Nanobody variants against the Clp protease protein ClpS

The target is ClpS from Bacteroidota, possibly a single domain of it: MIFYNSIKDYENPKRQYEEEVLVLEDTDDVYKLIVHNDDVHTFDYVIDSLVEICKHTLEQAEQCTILIHYKGKCTVKTGSMELLKPMHEKLISRELTSEIV

The starting nanobody, numbered sequentially along its chain: ELQLVESGGGLVQAGGSLTVSCAASGRTSFIIGMGWSRQAPGKERELVAGIDSDGNTNYADTVKGRFTISRDNAKNTLYLQMNSLKPEDTAMYYCAAQQLGLGDASHGYWGQGTQVTVSG

In silico complex, binder last:
């Protein structure tokens, strides 16, 4: 049976390095998509949502979910408004608490 | 979604013993505790025994020393060994599990129950 869930802290994720030089737009505000804690959703629900919507690996989604729970929020993606807006809308449709800043 | 299925209930004489089982399937990740509750006709459901993810157990005063909760991690199965059974132990026995949720959320899951009837 389930008996033991390890909620041990992972080491901080390595900073995702972009592979190479990026071609940046002239008006390069880089936005952050943030998911906040709530009192409604299971860990599995959040993990599945981050994998499906934000294209996280399972490990990234687990780490973010732990941070959302214990630290109150996690930046789940960074990028242009064009990239983040559809993700934000999908997170909202799943009743998760997200914002773009 | 987590699913829980109980088995092993039946009719037993007072003073006898019985083991009930609960098989867990589906999303078994992040379970922070499991346990057994029971409900006799016309009574409220009461917690009988619990076991957390560290293996710590707790028991209702009415069953201490007679009942033992345990789990088999390889089979995803929770057990309740019931000894020295009394007619007042007659009830529908429900397996329960609690999964970790965000903030103060907790999600409880219940099986369909298995009937234990103690005669005599």
């Amino acid at each position: 049976m389930i008996f033991y869930n390890s909620i041990k802290d992972y080491e901080n994720p390595k900073r995702q390095y972009e592979e190479e030089v990026l071609v940046l737009e002239d008006t390069d505000d880089v936005y952050k998509l943030i998911v906040h804690n709530d009192d409604v959703h299971t860990f599995d629900y959040v993990i599945d949502s981050l994998v499906e919507i934000c294209k996280h690996t399972l490990e990234q989604a687990e780490q973010c979910t732990i941070l959302i729970h214990y630290k109150g929020k996690c930046t789940v993606k960074t990028g242009s408004m064009e990239l983040l807006k559809p993700m934000h809308e999908k997170l909202i449709s799943r009743e998760l608490t997200s914002e773009i800043v | 979604e987590l699913q829980l299925v109980e088995s092993g209930g039946g009719l037993v004489q007072a003073g006898g013993s019985l083991t009930v089982s609960c098989a867990a399937s589906g999303r078994t990740s992040f379970i922070i505790g499991m346990g057994w509750s029971r409900q006799a006709p016309g009574k409220e459901r009461e917690l009988v025994a619990g076991i957390d993810s560290d293996g710590n157990t707790n028991y209702a005063d009415t069953v201490k020393g007679r009942f033992t909760i345990s789990r088999d991690n390889a089979k995803n199965t929770l057990y309740l060994q019931m000894n020295s059974l009394k007619p007042e132990d007659t009830a529908m026995y429900y397996c329960a599990a609690q999964q970790l949720g965000l903030g103060d959320a907790s999600h409880g899951y219940w099986g369909q129950g298995t009937q234990v009837t103690v005669s005599g």

All structures and changes in binding described here come from computation, not measurement.

The first variant is F30L+G103H. The binder's F30, in CDR1, rests against target F43 and I47, while G103, in CDR3, hydrogen bonds through its backbone to target N37, D38 and H69. Predicted affinity declines from the starting design. The variant has no reliable pose, so the loss cannot be traced to either mutation.

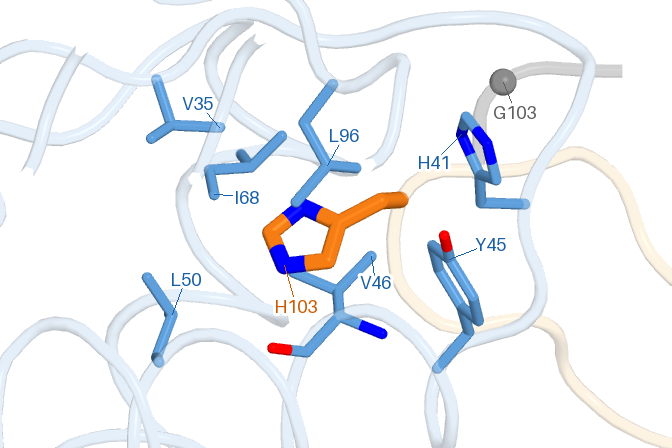
G103H is overlaid on the earlier pose near target H41, V46 and I68, with the old residue gray, the new one orange and the target blue. Here and below, any dashes link polar atoms that lie close in one sampled model; some don't hold up in repeat predictions, and the text doesn't count them.

G101Y+A105Y puts two aromatic rings into CDR3. G101 only grazes target H41, T42, F43 and H69, and A105 lies against target D39 and V40. The variant shows poorer predicted binding. Its placement is uncertain, and one or both rings may be too bulky for the loop.

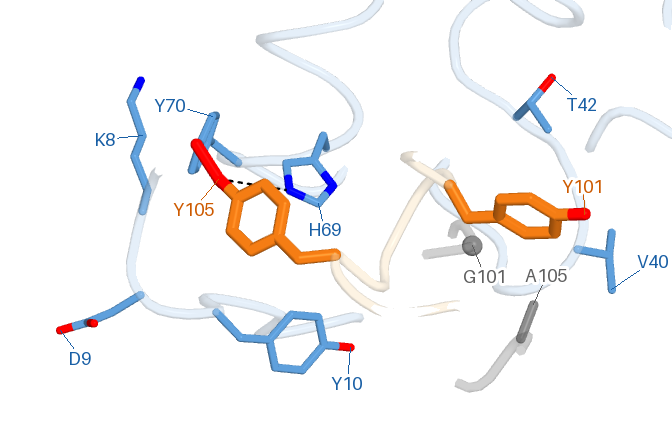
G101Y+A105Y is shown with target residues including V40, T42, H69 and Y70.

Q99K changes a CDR3 glutamine that sits just within reach of target T42 and D44. It would seem to leave modelled affinity higher. The lysine forms a salt bridge with target D44, probably turning a marginal polar contact into a useful charge pair. Q99K is carried forward in the working design, the best so far, on which each subsequent variant is built and judged.

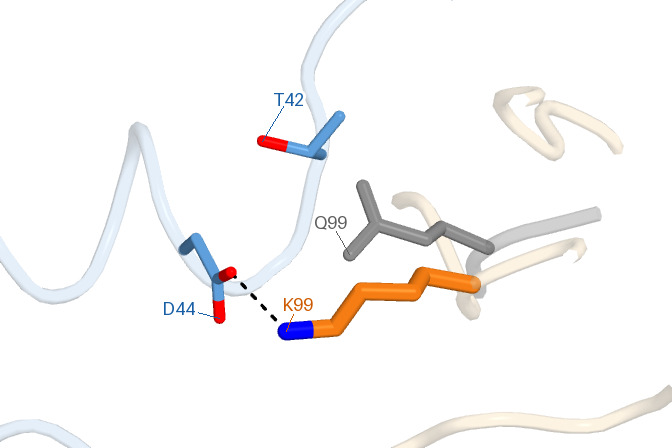
Q99K is shown beside target T42 and D44.

F30I removes the CDR1 ring that, in the working design, contacts target F43, I47, E62 and I66. It is likely a large setback for predicted binding. No dependable pose emerges, but a shorter, branched side chain plausibly cannot cover this mostly hydrophobic patch as a ring does.

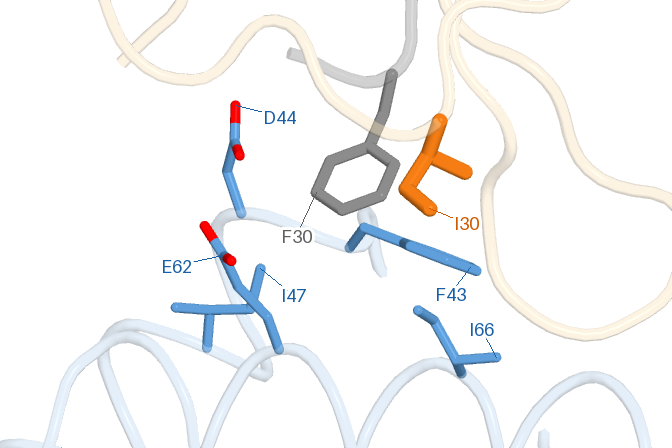
F30I is shown among target F43, I47, E62 and I66.

G101N+L102R alters the lightly engaged G101 and its CDR3 neighbor. L102 nestles among target D38, F43, V46, I68 and H69 and shares a backbone hydrogen bond with target H41. Computed affinity falls far below the working design's. The new contacts are unresolved. Burying arginine's charge in a largely nonpolar pocket could be costly, though the asparagine may also contribute.

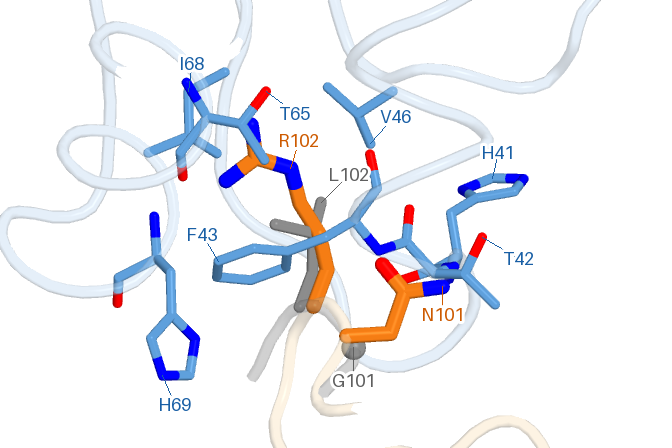
G101N+L102R is overlaid on the earlier pose, with target H41, F43, V46, I68 and H69.

K99R+L100Y replaces the lysine paired with target D44 and the CDR3 leucine that meets target F43 through both side chain and backbone. The variant shows much poorer predicted binding and cannot be placed with confidence. Since arginine keeps the charge, tyrosine's bulk is a reasonable suspect, but neither mutation is tested alone.

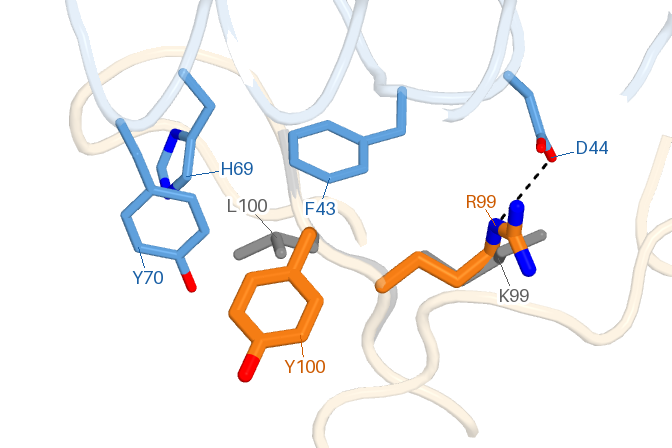
K99R+L100Y is shown with target F43, D44, H69 and Y70.

G101V adds a small branched side chain where glycine skims target H41, T42, F43 and H69. It appears to leave predicted affinity lower. The valine contacts target D39, V40, H41 and T42, and the pose shifts. Binder S29 and F30 pick up target D44, and the backbone of binder L102 bonds to target H69. However, F30 leaves target E62, and L102 loses its packing against target F43 and H69. The added contacts probably fail to repay the poorer seating of that leucine.

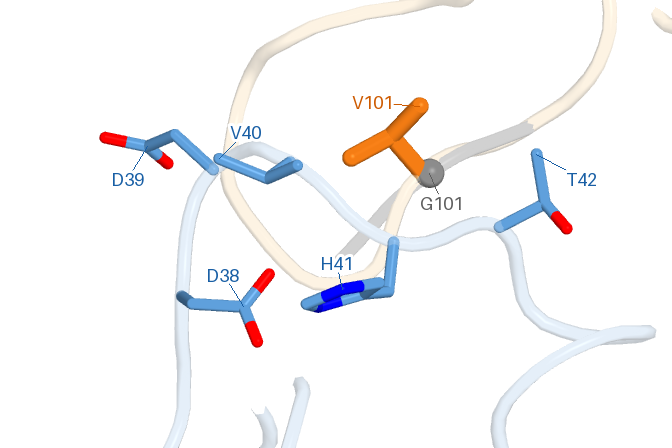
G101V is shown along target D38 to T42, with the old binder overlaid on the new pose.

G103D+A105W changes the glycine bonded to target N37, D38 and H69 and the alanine touching target V40. The pair is predicted to be a major setback. No pose is trustworthy enough to show why, though aspartate might be repelled by target D38 and D39, and tryptophan might crowd the same loop.

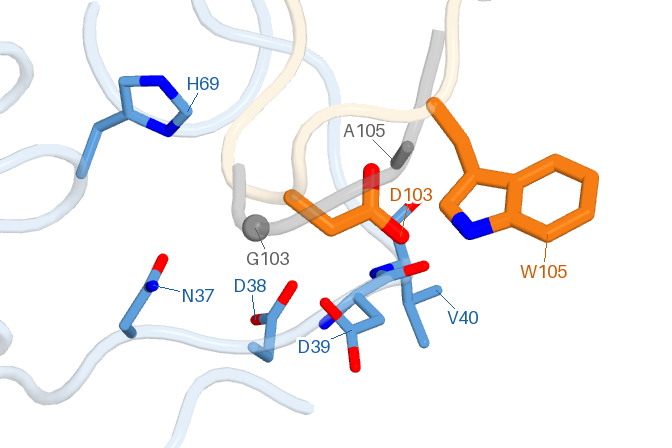
G103D+A105W is overlaid on the earlier pose, beside target N37 to V40 and H69.

H107F swaps the CDR3 histidine lying against target T42 for a nonpolar ring. Predicted affinity shows no real departure from the working design. The phenylalanine touches target H41 as well as T42, while binder A105 loses target V40, so gain and loss may cancel. The working design keeps H107.

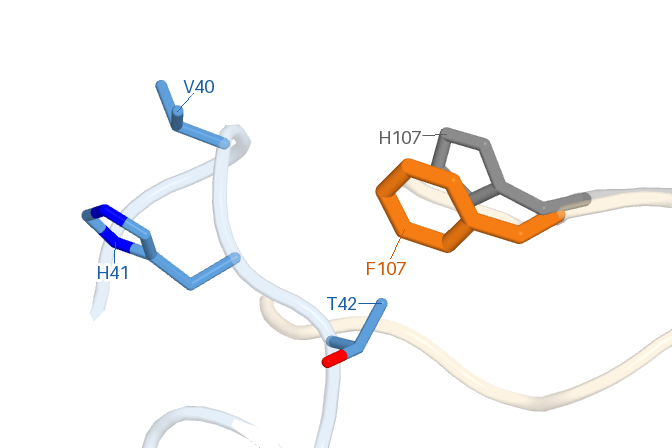
H107F is shown with target V40, H41 and T42, with the old binder overlaid on the new pose.

G101Q+H107L changes that same histidine along with G101, which also brushes target T42. The variant shows far poorer computed binding, and its pose is undetermined. The result fits a preference for glycine at binder position 101, although the leucine's share is unknown.

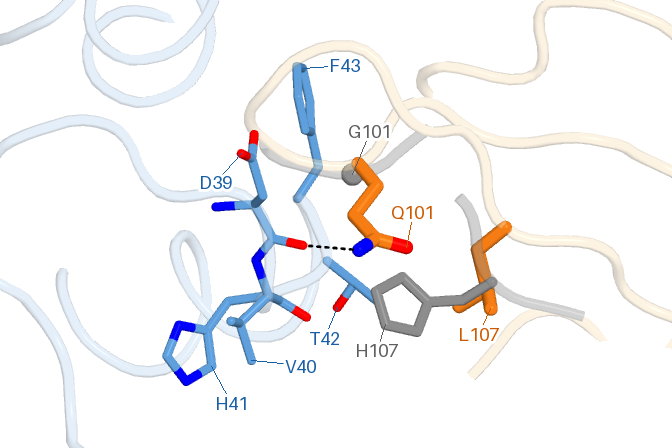
G101Q+H107L is shown along target D39 to F43.

L100M gives CDR3 a longer, unbranched side chain where leucine leans on target F43. It would seem to raise predicted affinity. Methionine retains the packing and the backbone hydrogen bond with F43 and also reaches target H69, probably because its flexibility lets it span both rings. L100M joins the working design.

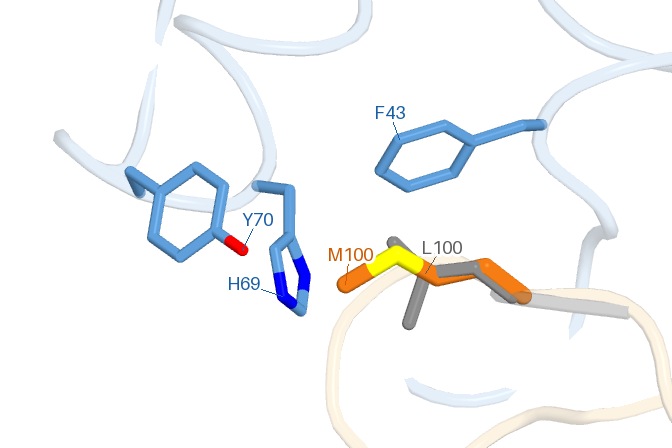
L100M is shown with target F43, H69 and Y70.

S29K+F30Y changes adjacent CDR1 residues. S29 has no consistent partner, and F30 contacts target F43, I47 and E62. The pair is likely an improvement in modelled binding. K29 forms a salt bridge with target E62, while Y30 keeps the ring's contacts and adds a hydrogen bond to the same glutamate. Either or both could account for the gain, and both enter the working design.

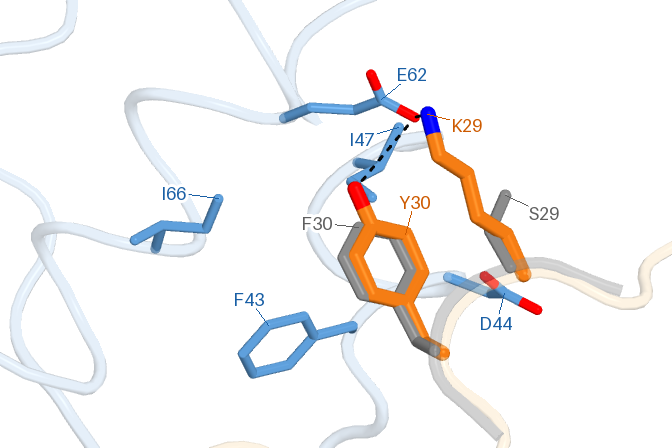
S29K+F30Y is shown with target residues including F43, I47 and E62.

G103Y places a ring on the residue whose backbone bonds to target N37, D38 and H69. Predicted affinity drops steeply from the working design. The tyrosine lies against target N37, D38 and D39, but only the bond to H69 survives, and binder D104 loses its backbone bond to D39. Glycine apparently permits a close approach that side-chain packing cannot replace.

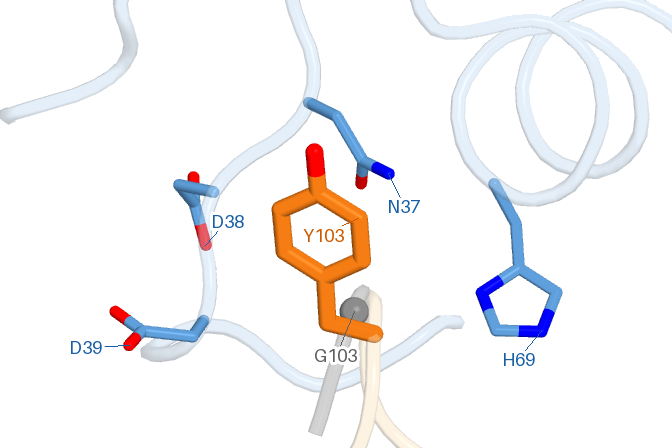
G103Y is shown beside target N37, D38, D39 and H69.

L102H substitutes a polar ring for the leucine enclosed by target N37, D38, F43, V46, I68 and H69. The variant shows much weaker predicted binding. Histidine still occupies the pocket and hydrogen bonds to target N37, but the pose moves. Binder G103 loses its bonds to target N37 and H69, and binder Y30 no longer packs against target E62. The pocket seems to admit histidine only at the expense of the surrounding fit.

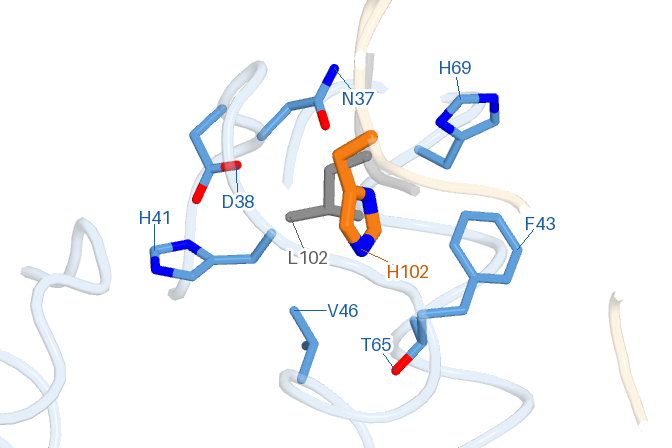
L102H is shown among target N37, F43, V46, T65 and H69.

Y30L+G103K replaces the tyrosine contacting target F43, I47 and E62, together with the glycine held against target N37, D38 and H69. It appears to leave computed affinity far lower. There is no credible pose to inspect, but the result agrees with the separate losses for F30I and G103Y.

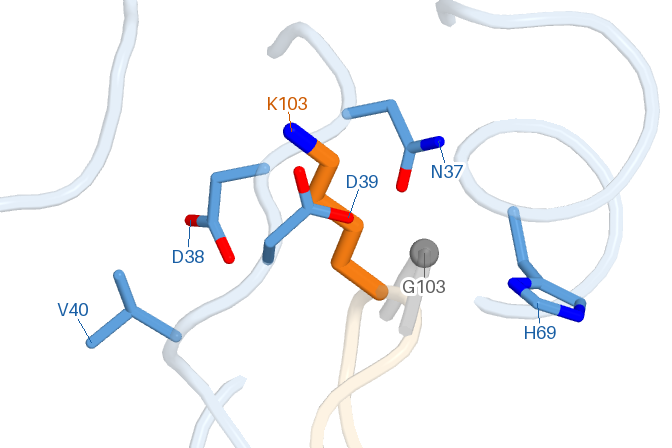
G103K is overlaid on the earlier pose, near target N37 to V40 and H69.

R27L removes a CDR1 arginine that lies along target D44 and forms salt bridges with it and target D48. It is likely a setback for predicted affinity. Leucine scarcely reaches D44, and binder L102 loses contact with target N37. The missing charge pairs are the simplest explanation, and R27 stays.

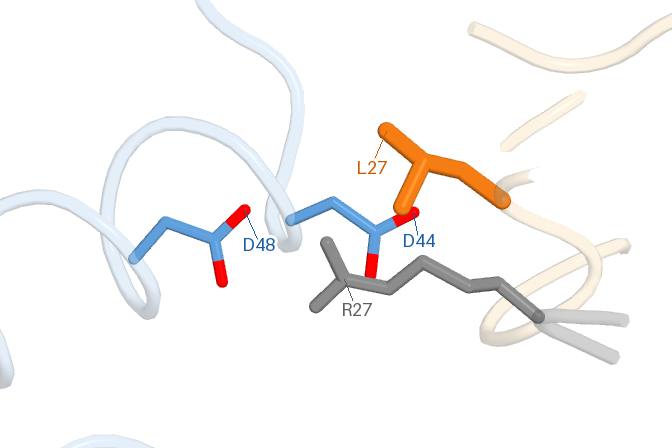
R27L is shown beside target D44 and D48.

The best design overall is S29K+F30Y+Q99K+L100M, which has a confidently modelled interface and is predicted to bind far better than the start: ELQLVESGGGLVQAGGSLTVSCAASGRTKYIIGMGWSRQAPGKERELVAGIDSDGNTNYADTVKGRFTISRDNAKNTLYLQMNSLKPEDTAMYYCAAQKMGLGDASHGYWGQGTQVTVSG

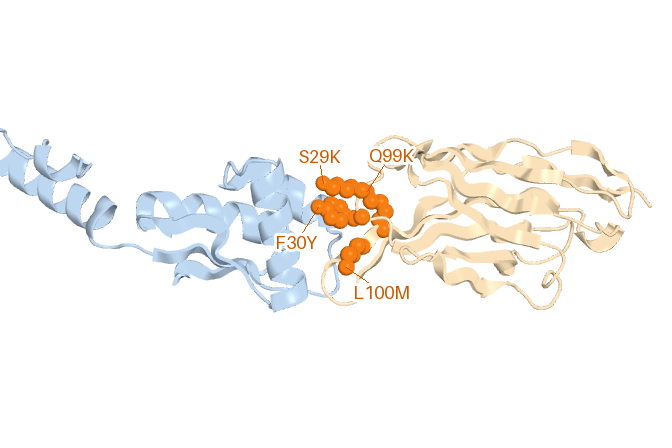
The final complex shows the target in pale blue and the binder in pale orange, with side chains that differ from the start as orange spheres.

The predictions favor a binder whose CDR3 seats L102 in the pocket lined by target F43, V46, I68 and H69, with glycine on either side. That loop's backbone hydrogen bonds along the target from N37 to F43, and every variant with a side chain at binder position 101 or 103 fares worse. Flexible, hydrophobic methionine suits position 100, and position 107 accepts histidine or phenylalanine. Alanine is the cautious choice at 105, although larger residues there appear only alongside glycine mutations.

Around this core, the predictions favor an aromatic ring at binder position 30 over target F43 and I47, and positive charges facing the target's acidic helix residues. Binder R27 pairs with target D44 and D48, binder K99 with target D44, and binder K29, tested only together with Y30, with target E62. The changes to avoid are polar or charged residues at 102, added bulk at the flanking glycines, an aliphatic residue at 30 and loss of the charge at 27.